# Shaping an antibody against CsgE

The target is curli production assembly/transport component CsgE from Anaeromyxobacter: MGTIYRVSWMARQEDQVQLQVDVVDDTTSEVIVRDWIFVPVTATQADAAAAVSAAAQRAYQLDQERRSAEALFMGLSGSIG

The starting antibody Fv, with each chain numbered sequentially, is: VH: QVQLVQSGAEVKKPGSSVKVSCKASGGSINNSVISWVRQAPGQGLEWMGWIMAFNGYTNYAQKFQGRVIITADESSNTAYMELNSLKSEDTAVYYCAKPKRNKGGYYTIRDLLMLDIWGQGTMVTVSS VL: DIVLTQTPLSLPVSLGDQASISCRSSQSLLSYYLNNNLHWYLQKPGQSPKLLIYKNSERASGVPDRFSGSGSGTDFTLKISRVEAEDLGVYFCSQNDYNPRLTFGAGTKLELK

Structure prediction before any mutation:
Amino acid sequence: MGTIYRVSWMARQEDQVQLQVDVVDDTTSEVIVRDWIFVPVTATQADAAAAVSAAAQRAYQLDQERRSAEALFMGLSGSIG
Amino acid sequence: QVQLVQSGAEVKKPGSSVKVSCKASGGSINNSVISWVRQAPGQGLEWMGWIMAFNGYTNYAQKFQGRVIITADESSNTAYMELNSLKSEDTAVYYCAKPKRNKGGYYTIRDLLMLDIWGQGTMVTVSS
Amino acid sequence: DIVLTQTPLSLPVSLGDQASISCRSSQSLLSYYLNNNLHWYLQKPGQSPKLLIYKNSERASGVPDRFSGSGSGTDFTLKISRVEAEDLGVYFCSQNDYNPRLTFGAGTKLELK
């Protein structure tokens, strides 16, 4: 419930696996932010999962920081006296 | 070892389109991200977009959204940048660029967006 | 998107001088691995740009050790310890951190007095 992340696409190239990581609003299914990471084909499932989680959390944090800054300026108003 | 060779200079009228090619030699574009950067005469560098050649995903600078189309053709080892609805302010040298190959370990797409290898540039002149 | 502000826009020097070029980012470029996604390019007259420094402080292949990058977060500096004639040209900082879309600073022209 709320915000989740998942690998939405992957491909293997030589000694690497390319992972597309989506941060998704669980209620609307809207992709909030997307990022791409690359892991070695020899990565354990645990290490790959940690890398995906780290990438998703960082991408989400940066996106939330950008949105908060934009919302702050959009809410500015006042009176001309 | 990898070299990028771009198509030749073009002169275009306003309202037309241009499609610049960027052919790689010494390595496949299919395991890389190709970026396009332009430079108007006497001006700085302006990033236009990139493509992940292996899956066709693109990211465009907001300024060019709707006017630029970046593609890649694995069989010819060539990337293309098409800019539509040309205006005189689109007069510039257009570059393609890519990273050197990154091997091993963990990395993100950002390691593929350090522009190490550049094409020679293609001058596009838009005049009536 | 992230705005990069370079100062100065023109830097006249004598050969042998130390040169220092500043790049300020509108947002922190410090990654969770403590790397900064700030890079430097040199464009010599009539040439394509060339990657000079990546991730703030790593010299690209073939770049002499008189070039160094420093700083963190939002404030970055490129230094040339002893300027040589081949160092003249325009220096651009660049970032590729967010979204990721690339942006460039406006450039700093290193030129003889």

All structures and outcomes here come from computational predictions, not from measurements.

## The heavy-chain loops and light-chain Tyr98

Round 1 combines heavy-chain R101P+T108N with light-chain Y32N+Y98R. Heavy-chain Arg101 forms a salt bridge with target Glu14, and Thr108 rests on target Ile37. Light-chain Tyr32 meets target Arg58, while Tyr98 lies against target Leu62, Asp63 and Arg66.

The ranking barely moves, so the start remains the running best. Asn108 keeps the Ile37 contact, but the salt bridge and most of the tyrosines' packing disappear, suggesting they contribute little in this pose.

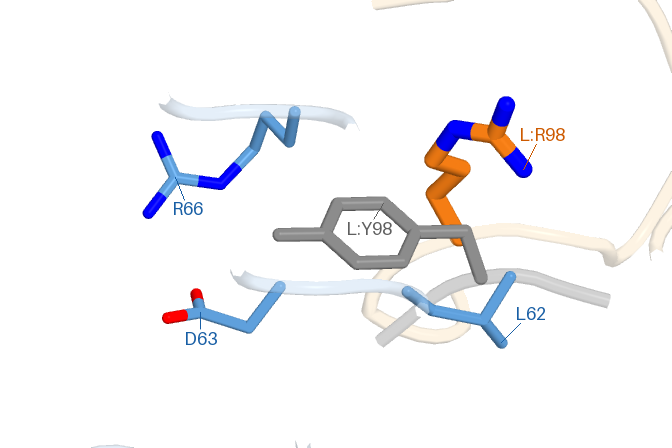
Light-chain Y98R beside target Leu62, Asp63 and Arg66, with the old side chain gray, the new one orange and target residues blue. Each close-up shows one of several predicted models, with close polar atoms joined by dashes; the text counts only contacts that most of the models share.

Round 2 tries heavy-chain M52E+R101Y+G104Y+Y107Q. Met52 covers target Trp36, Arg101 pairs with Glu14, and Gly104 grazes target Gln16. Tyr107 packs against target Gln16 and Phe38, also bonding backbone to backbone with Phe38.

Computed binding drops sharply, and the antibody cannot be placed reliably. Polar side chains may be poor partners for those aromatic rings.

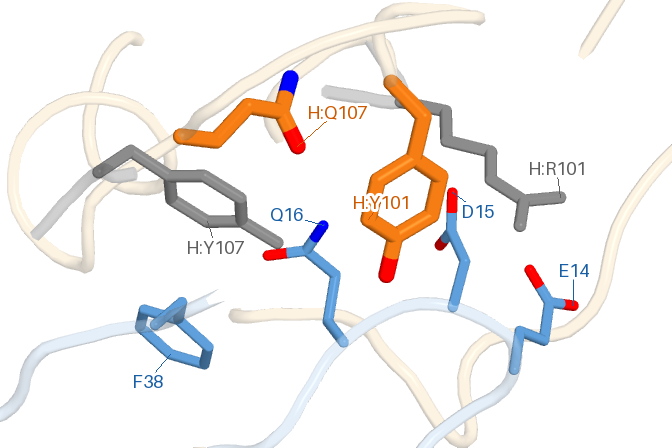
Heavy-chain Y107Q+R101Y, overlaid on the earlier pose, near target Glu14, Gln16 and Phe38.

Round 3 makes heavy-chain Y57L+Y107L+T108A+R110N. Besides changing the neighbors of target Ile37 and Phe38, it replaces Tyr57, which brushes target Gln20, and Arg110, which pairs with target Asp35.

The variant ranks far lower, with no dependable pose. Losing the Tyr107 ring is a suspect shared with round 2, though neither round isolates it.

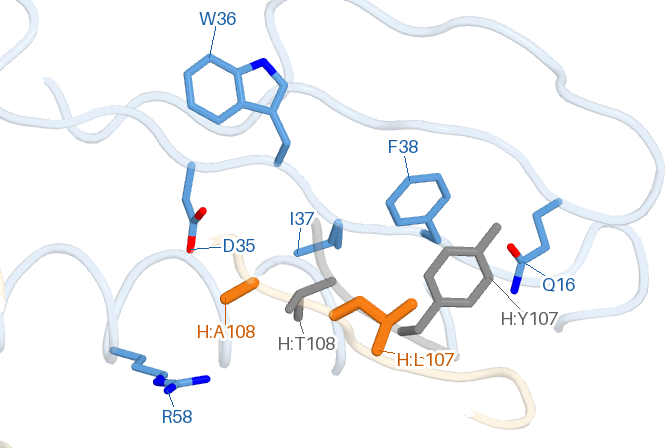
Heavy-chain Y107L+T108A beside target Trp36, Ile37 and Phe38.

Round 4 joins heavy-chain N30S+M52K to light-chain Y98F. Asn30 skims target Gln13, Met52 sits on Trp36, and Tyr98 hydrogen-bonds to target Asp63.

Computed binding goes far down and the placement is uncertain. Both charges have now been tried at heavy-chain position 52, hinting that target Trp36 prefers a nonpolar neighbor.

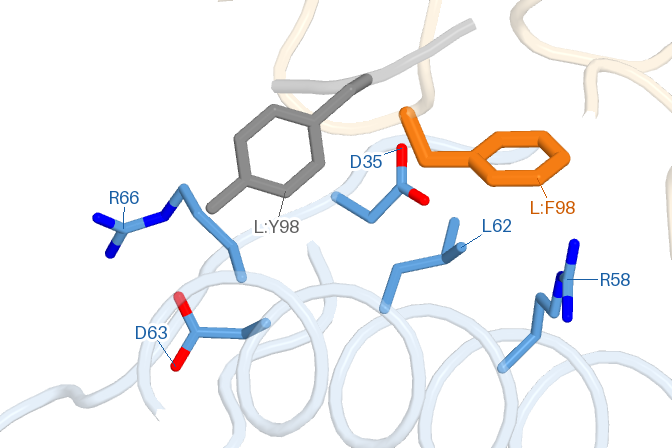
Light-chain Y98F, overlaid on the earlier pose, near target Leu62, Asp63 and Arg66.

Round 5 tests heavy-chain N30D alone, at the glancing contact with target Gln13. It ranks about level and is not kept. Aspartate touches Gln13 just as lightly, so this rim position seems to tolerate the charge.

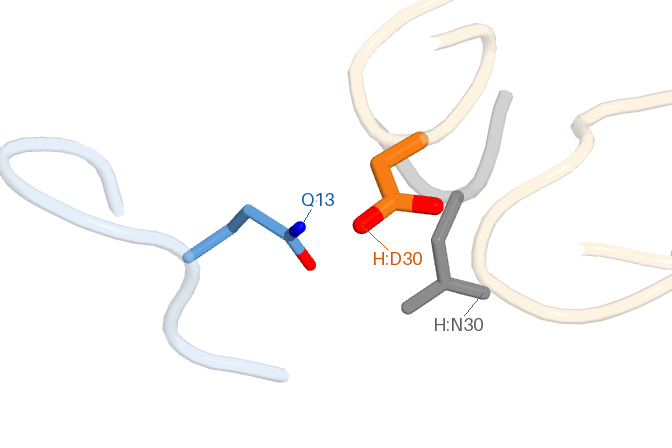
Heavy-chain N30D beside target Gln13.

## Along the target's Trp36 strand

Round 6 makes heavy-chain I109L. Ile109 packs against target Trp36, and their backbones share a hydrogen bond.

Computed binding goes up, making this the running best. Leucine keeps both interactions, but the pose shifts. Heavy-chain Asn30, Arg101 and Lys103 gain contacts with target Gln18, Gln16 and Asp15, respectively, while heavy-chain Trp50 leaves Trp36. Leucine branches farther from the backbone than isoleucine, which may let the loop settle differently against the strand.

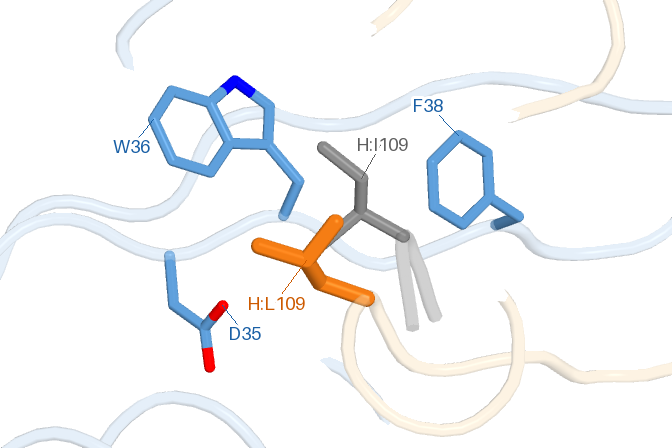
Heavy-chain I109L beside target Asp35, Trp36 and Phe38.

Round 7 tries heavy-chain N30S+N55P+Y106I. Asn30 now has a backbone hydrogen bond with target Gln18, Asn55 grazes target Trp9 and Trp36, and Tyr106 covers target Val39, Pro40 and Ala51.

The design ranks much lower. Pro55 packs against Trp9, but Ser30 lacks the Gln18 bond and Ile106 trades Pro40 for target Asp47. Isoleucine may cover this patch less well than a broad ring.

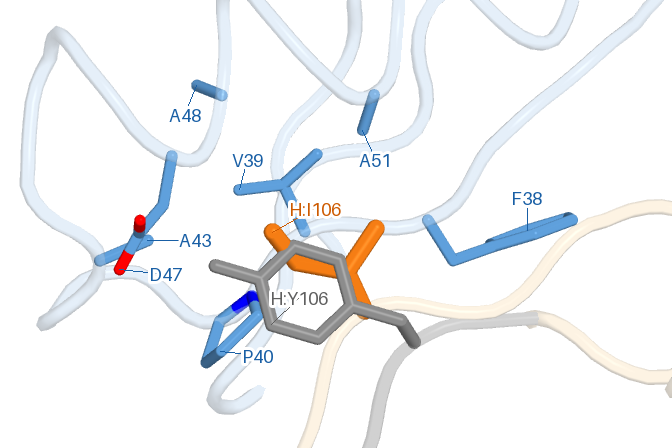
Heavy-chain Y106I among target Val39, Pro40, Asp47 and Ala51.

Round 8 revisits that tyrosine with heavy-chain S28N+Y106L+T108I. Ser28 lightly touches target Glu14, and Thr108 skirts target Trp36, Phe38 and Arg58.

Computed binding falls steeply, leaving no trustworthy pose. This again fits a preference for a ring at 106, although the other replacements could be responsible.

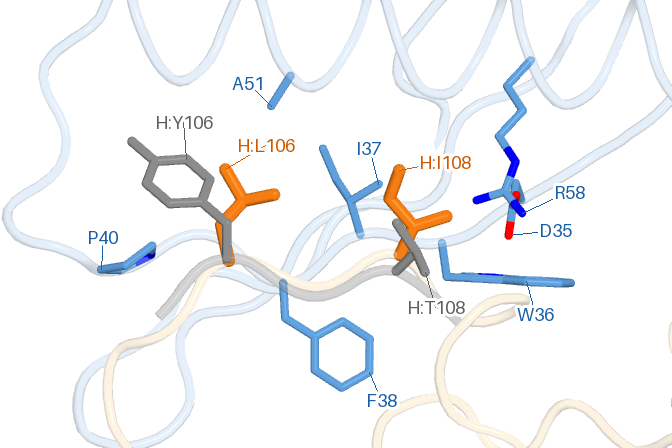
Heavy-chain Y106L+T108I near target Trp36, Phe38, Pro40 and Ala51.

## Around the target's Glu14 loop

Round 9 brings heavy-chain N30H+Y57N+R101N+R110I. Asn30, Tyr57 and Arg101 hydrogen-bond to target Gln18, Arg34 and Gln16, respectively, while Arg110 brushes target Leu62.

It ranks far below the running best, with its position unresolved. Disturbing several polar contacts together may be too costly.

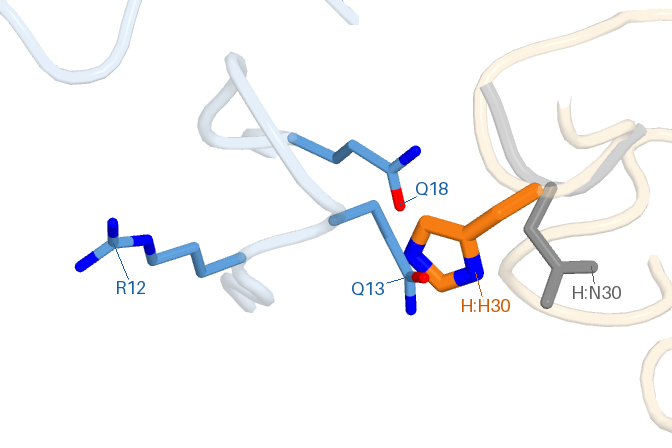
Heavy-chain N30H, overlaid on the earlier pose, near target Arg12, Gln13 and Gln18.

Round 10 is heavy-chain G104D, replacing a glycine whose backbone bonds to target Asp15.

Computed binding goes down. Asp104 loses that bond and only grazes target Pro40 and Thr42. In this version of the loop, glycine's flexibility may help it reach Asp15, whose charge could also repel an aspartate.

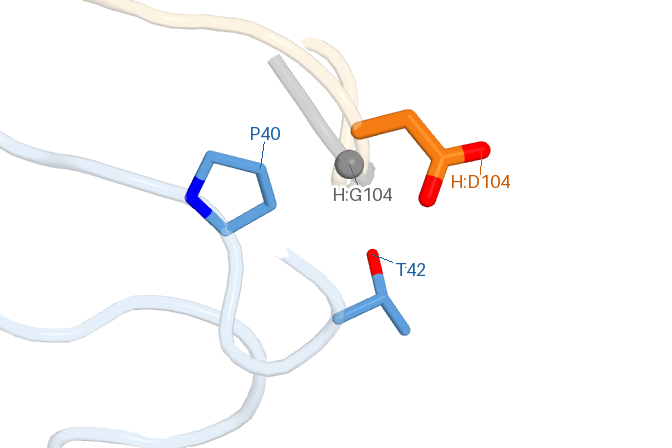
Heavy-chain G104D beside target Pro40 and Thr42.

Round 11 combines heavy-chain N31S+N55P with light-chain N99L. Asn31 hydrogen-bonds to target Glu14, Asn55 skims Trp9 and Trp36, and light-chain Asn99 has no stable target contact.

The variant ranks higher, and all three replacements carry forward. Ser31 preserves the bond, Pro55 rests on target Trp9, and heavy-chain Ser28 gains packing and a backbone bond with Glu14. Heavy-chain Phe54 exchanges packing against target Gln18 and Phe38 for Ala11. Proline's ring suits a tryptophan face, but it also appeared in round 7 and cannot take sole credit.

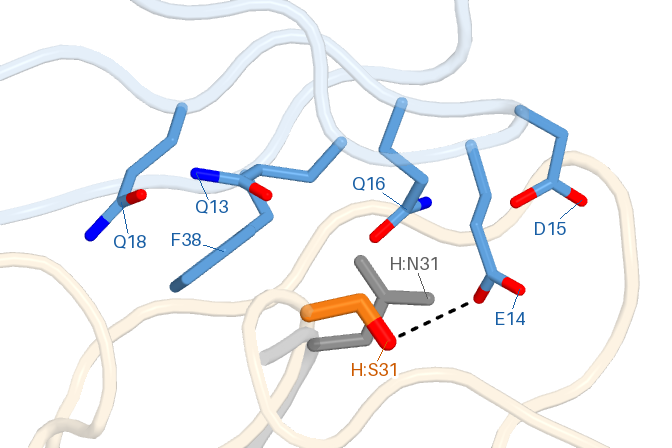
Heavy-chain N31S near target Gln13, Glu14 and Gln16.

Round 12 makes heavy-chain G105V, where the backbone bonds to target Gln16. Computed binding holds steady, and glycine stays. Valine makes the same bond, which presumably depends little on the side chain.

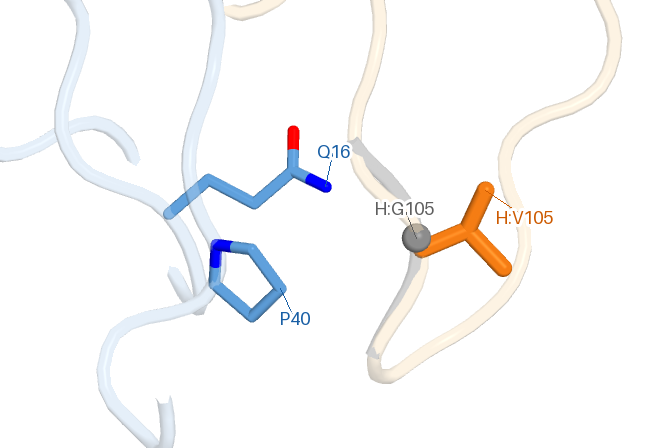
Heavy-chain G105V beside target Gln16 and Pro40.

## Target Asp35 to Phe38 and the neighboring loop

Round 13 applies heavy-chain L109I, restoring the starting residue against target Trp36.

The ranking drops a long way. Isoleucine retains the local packing and backbone bond, yet the pose shifts and heavy-chain Ser28 and Ser31 lose their hold on target Glu14. Together with round 6, this suggests that side-chain shape at 109 steers contacts elsewhere.

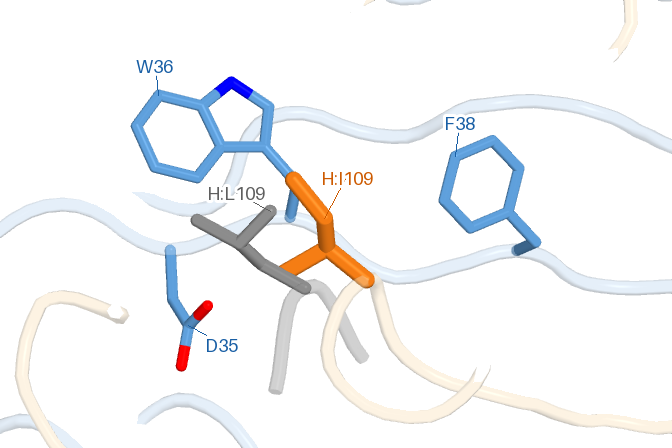
Heavy-chain L109I beside target Asp35, Trp36 and Phe38.

Round 14 tries heavy-chain S28V+N30L+L112R. Ser28 holds target Glu14, Asn30 makes only glancing contacts, and Leu112 leans on target Phe38.

Computed binding goes down sharply. Leu30 gains a backbone bond with target Gln13, but Val28 and Ser31 lack the bonds to Glu14, and Arg112 finds no steady partner. Both the weakened polar grip and the lost hydrophobic contact could matter.

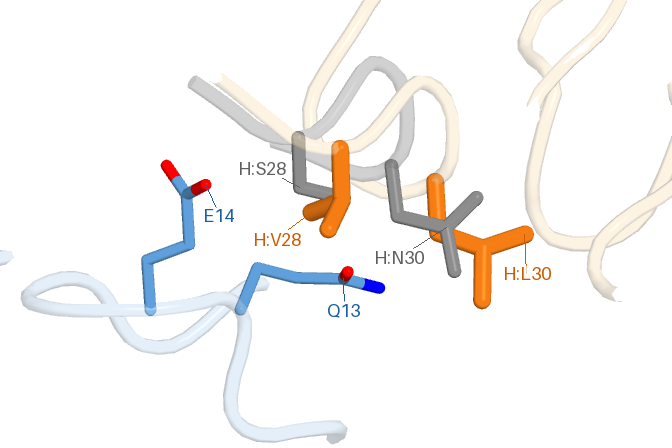
Heavy-chain N30L+S28V beside target Gln13 and Glu14.

Round 15 joins heavy-chain G104D+G105V+L115F to light-chain P100R. Gly104 grazes target Pro40 and Gly105 bonds to Gln16. Neither Leu115 nor light-chain Pro100 consistently touches the target.

Computed binding rises, and this becomes the running best. Light-chain Arg100 forms a salt bridge with target Asp35. Heavy-chain Asn102 and Lys103 join Val105 in backbone bonding to Gln16, while Asp104 stays peripheral and Phe115 makes no steady contact. Alone, G104D ranked lower and G105V level, so the salt bridge or a jointly reshaped loop may explain the gain.

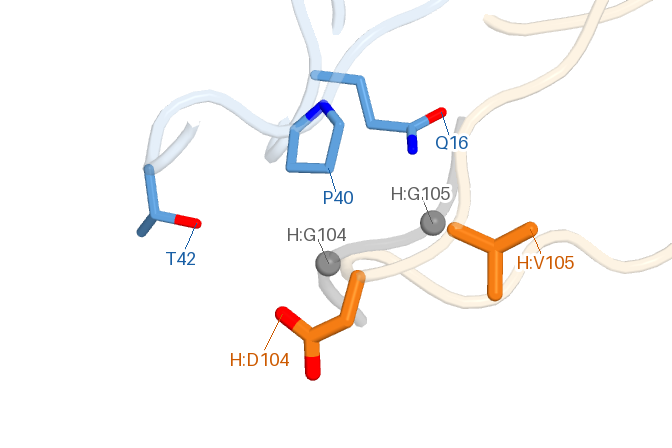
Heavy-chain G105V+G104D near target Gln16, Pro40 and Thr42.

Round 16 makes heavy-chain G27D+K103R+Y107I+L109N. Gly27 brushes target Glu14, Lys103 engages target Asp15 and Gln16, and Tyr107 and Leu109 hold target Phe38 and Trp36.

It ranks far lower, and no reliable pose emerges. Changing both strand-pairing residues is a plausible cause.

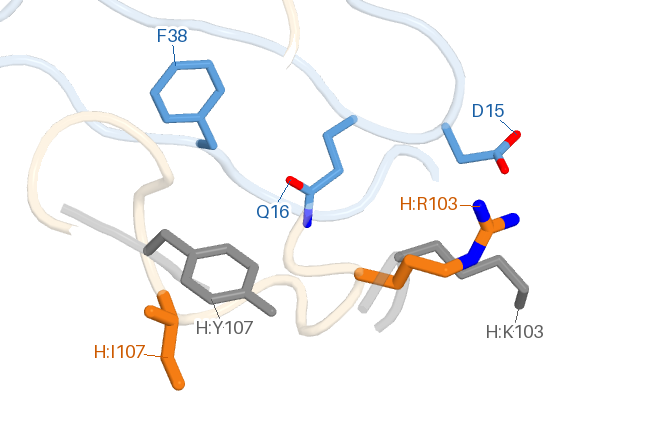
Heavy-chain K103R+Y107I, overlaid on the earlier pose, near target Asp15, Gln16 and Phe38.

## The whole interface

The best design comes from round 15 and ranks far above the start, with a confidently predicted interface. It carries heavy-chain N31S+N55P+G104D+G105V+I109L+L115F and light-chain N99L+P100R: VH: QVQLVQSGAEVKKPGSSVKVSCKASGGSINSSVISWVRQAPGQGLEWMGWIMAFPGYTNYAQKFQGRVIITADESSNTAYMELNSLKSEDTAVYYCAKPKRNKDVYYTLRDLLMFDIWGQGTMVTVSS VL: DIVLTQTPLSLPVSLGDQASISCRSSQSLLSYYLNNNLHWYLQKPGQSPKLLIYKNSERASGVPDRFSGSGSGTDFTLKISRVEAEDLGVYFCSQNDYLRRLTFGAGTKLELK

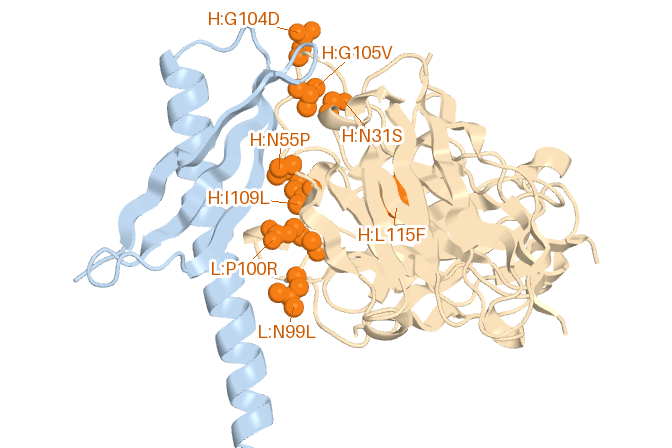
The final complex, with the target pale blue, the binder pale orange and changed side chains as orange spheres.

The predictions favor a binder that pairs its backbone with target Trp36 and Phe38 through heavy-chain positions 109 and 107. Leucine over isoleucine at 109 is the clearest preference, tested alone in both directions. Combined replacements more tentatively support heavy-chain tyrosines at 106 and 107 and nonpolar side chains at 52 and 112.

Around that core, the favored design places small polar heavy-chain residues at 28 and 31 against target Glu14, proline at 55 against Trp9, and loop backbone against Gln16. Its light chain offers Arg100 to target Asp35, while Tyr33, Leu34, Tyr98 and Leu99 cover the target helix around Leu62 and Arg66.

The predictions argue against charge at heavy-chain 52 or 112, removing the rings at 106 and 107, and changes that pull the heavy chain away from target Glu14.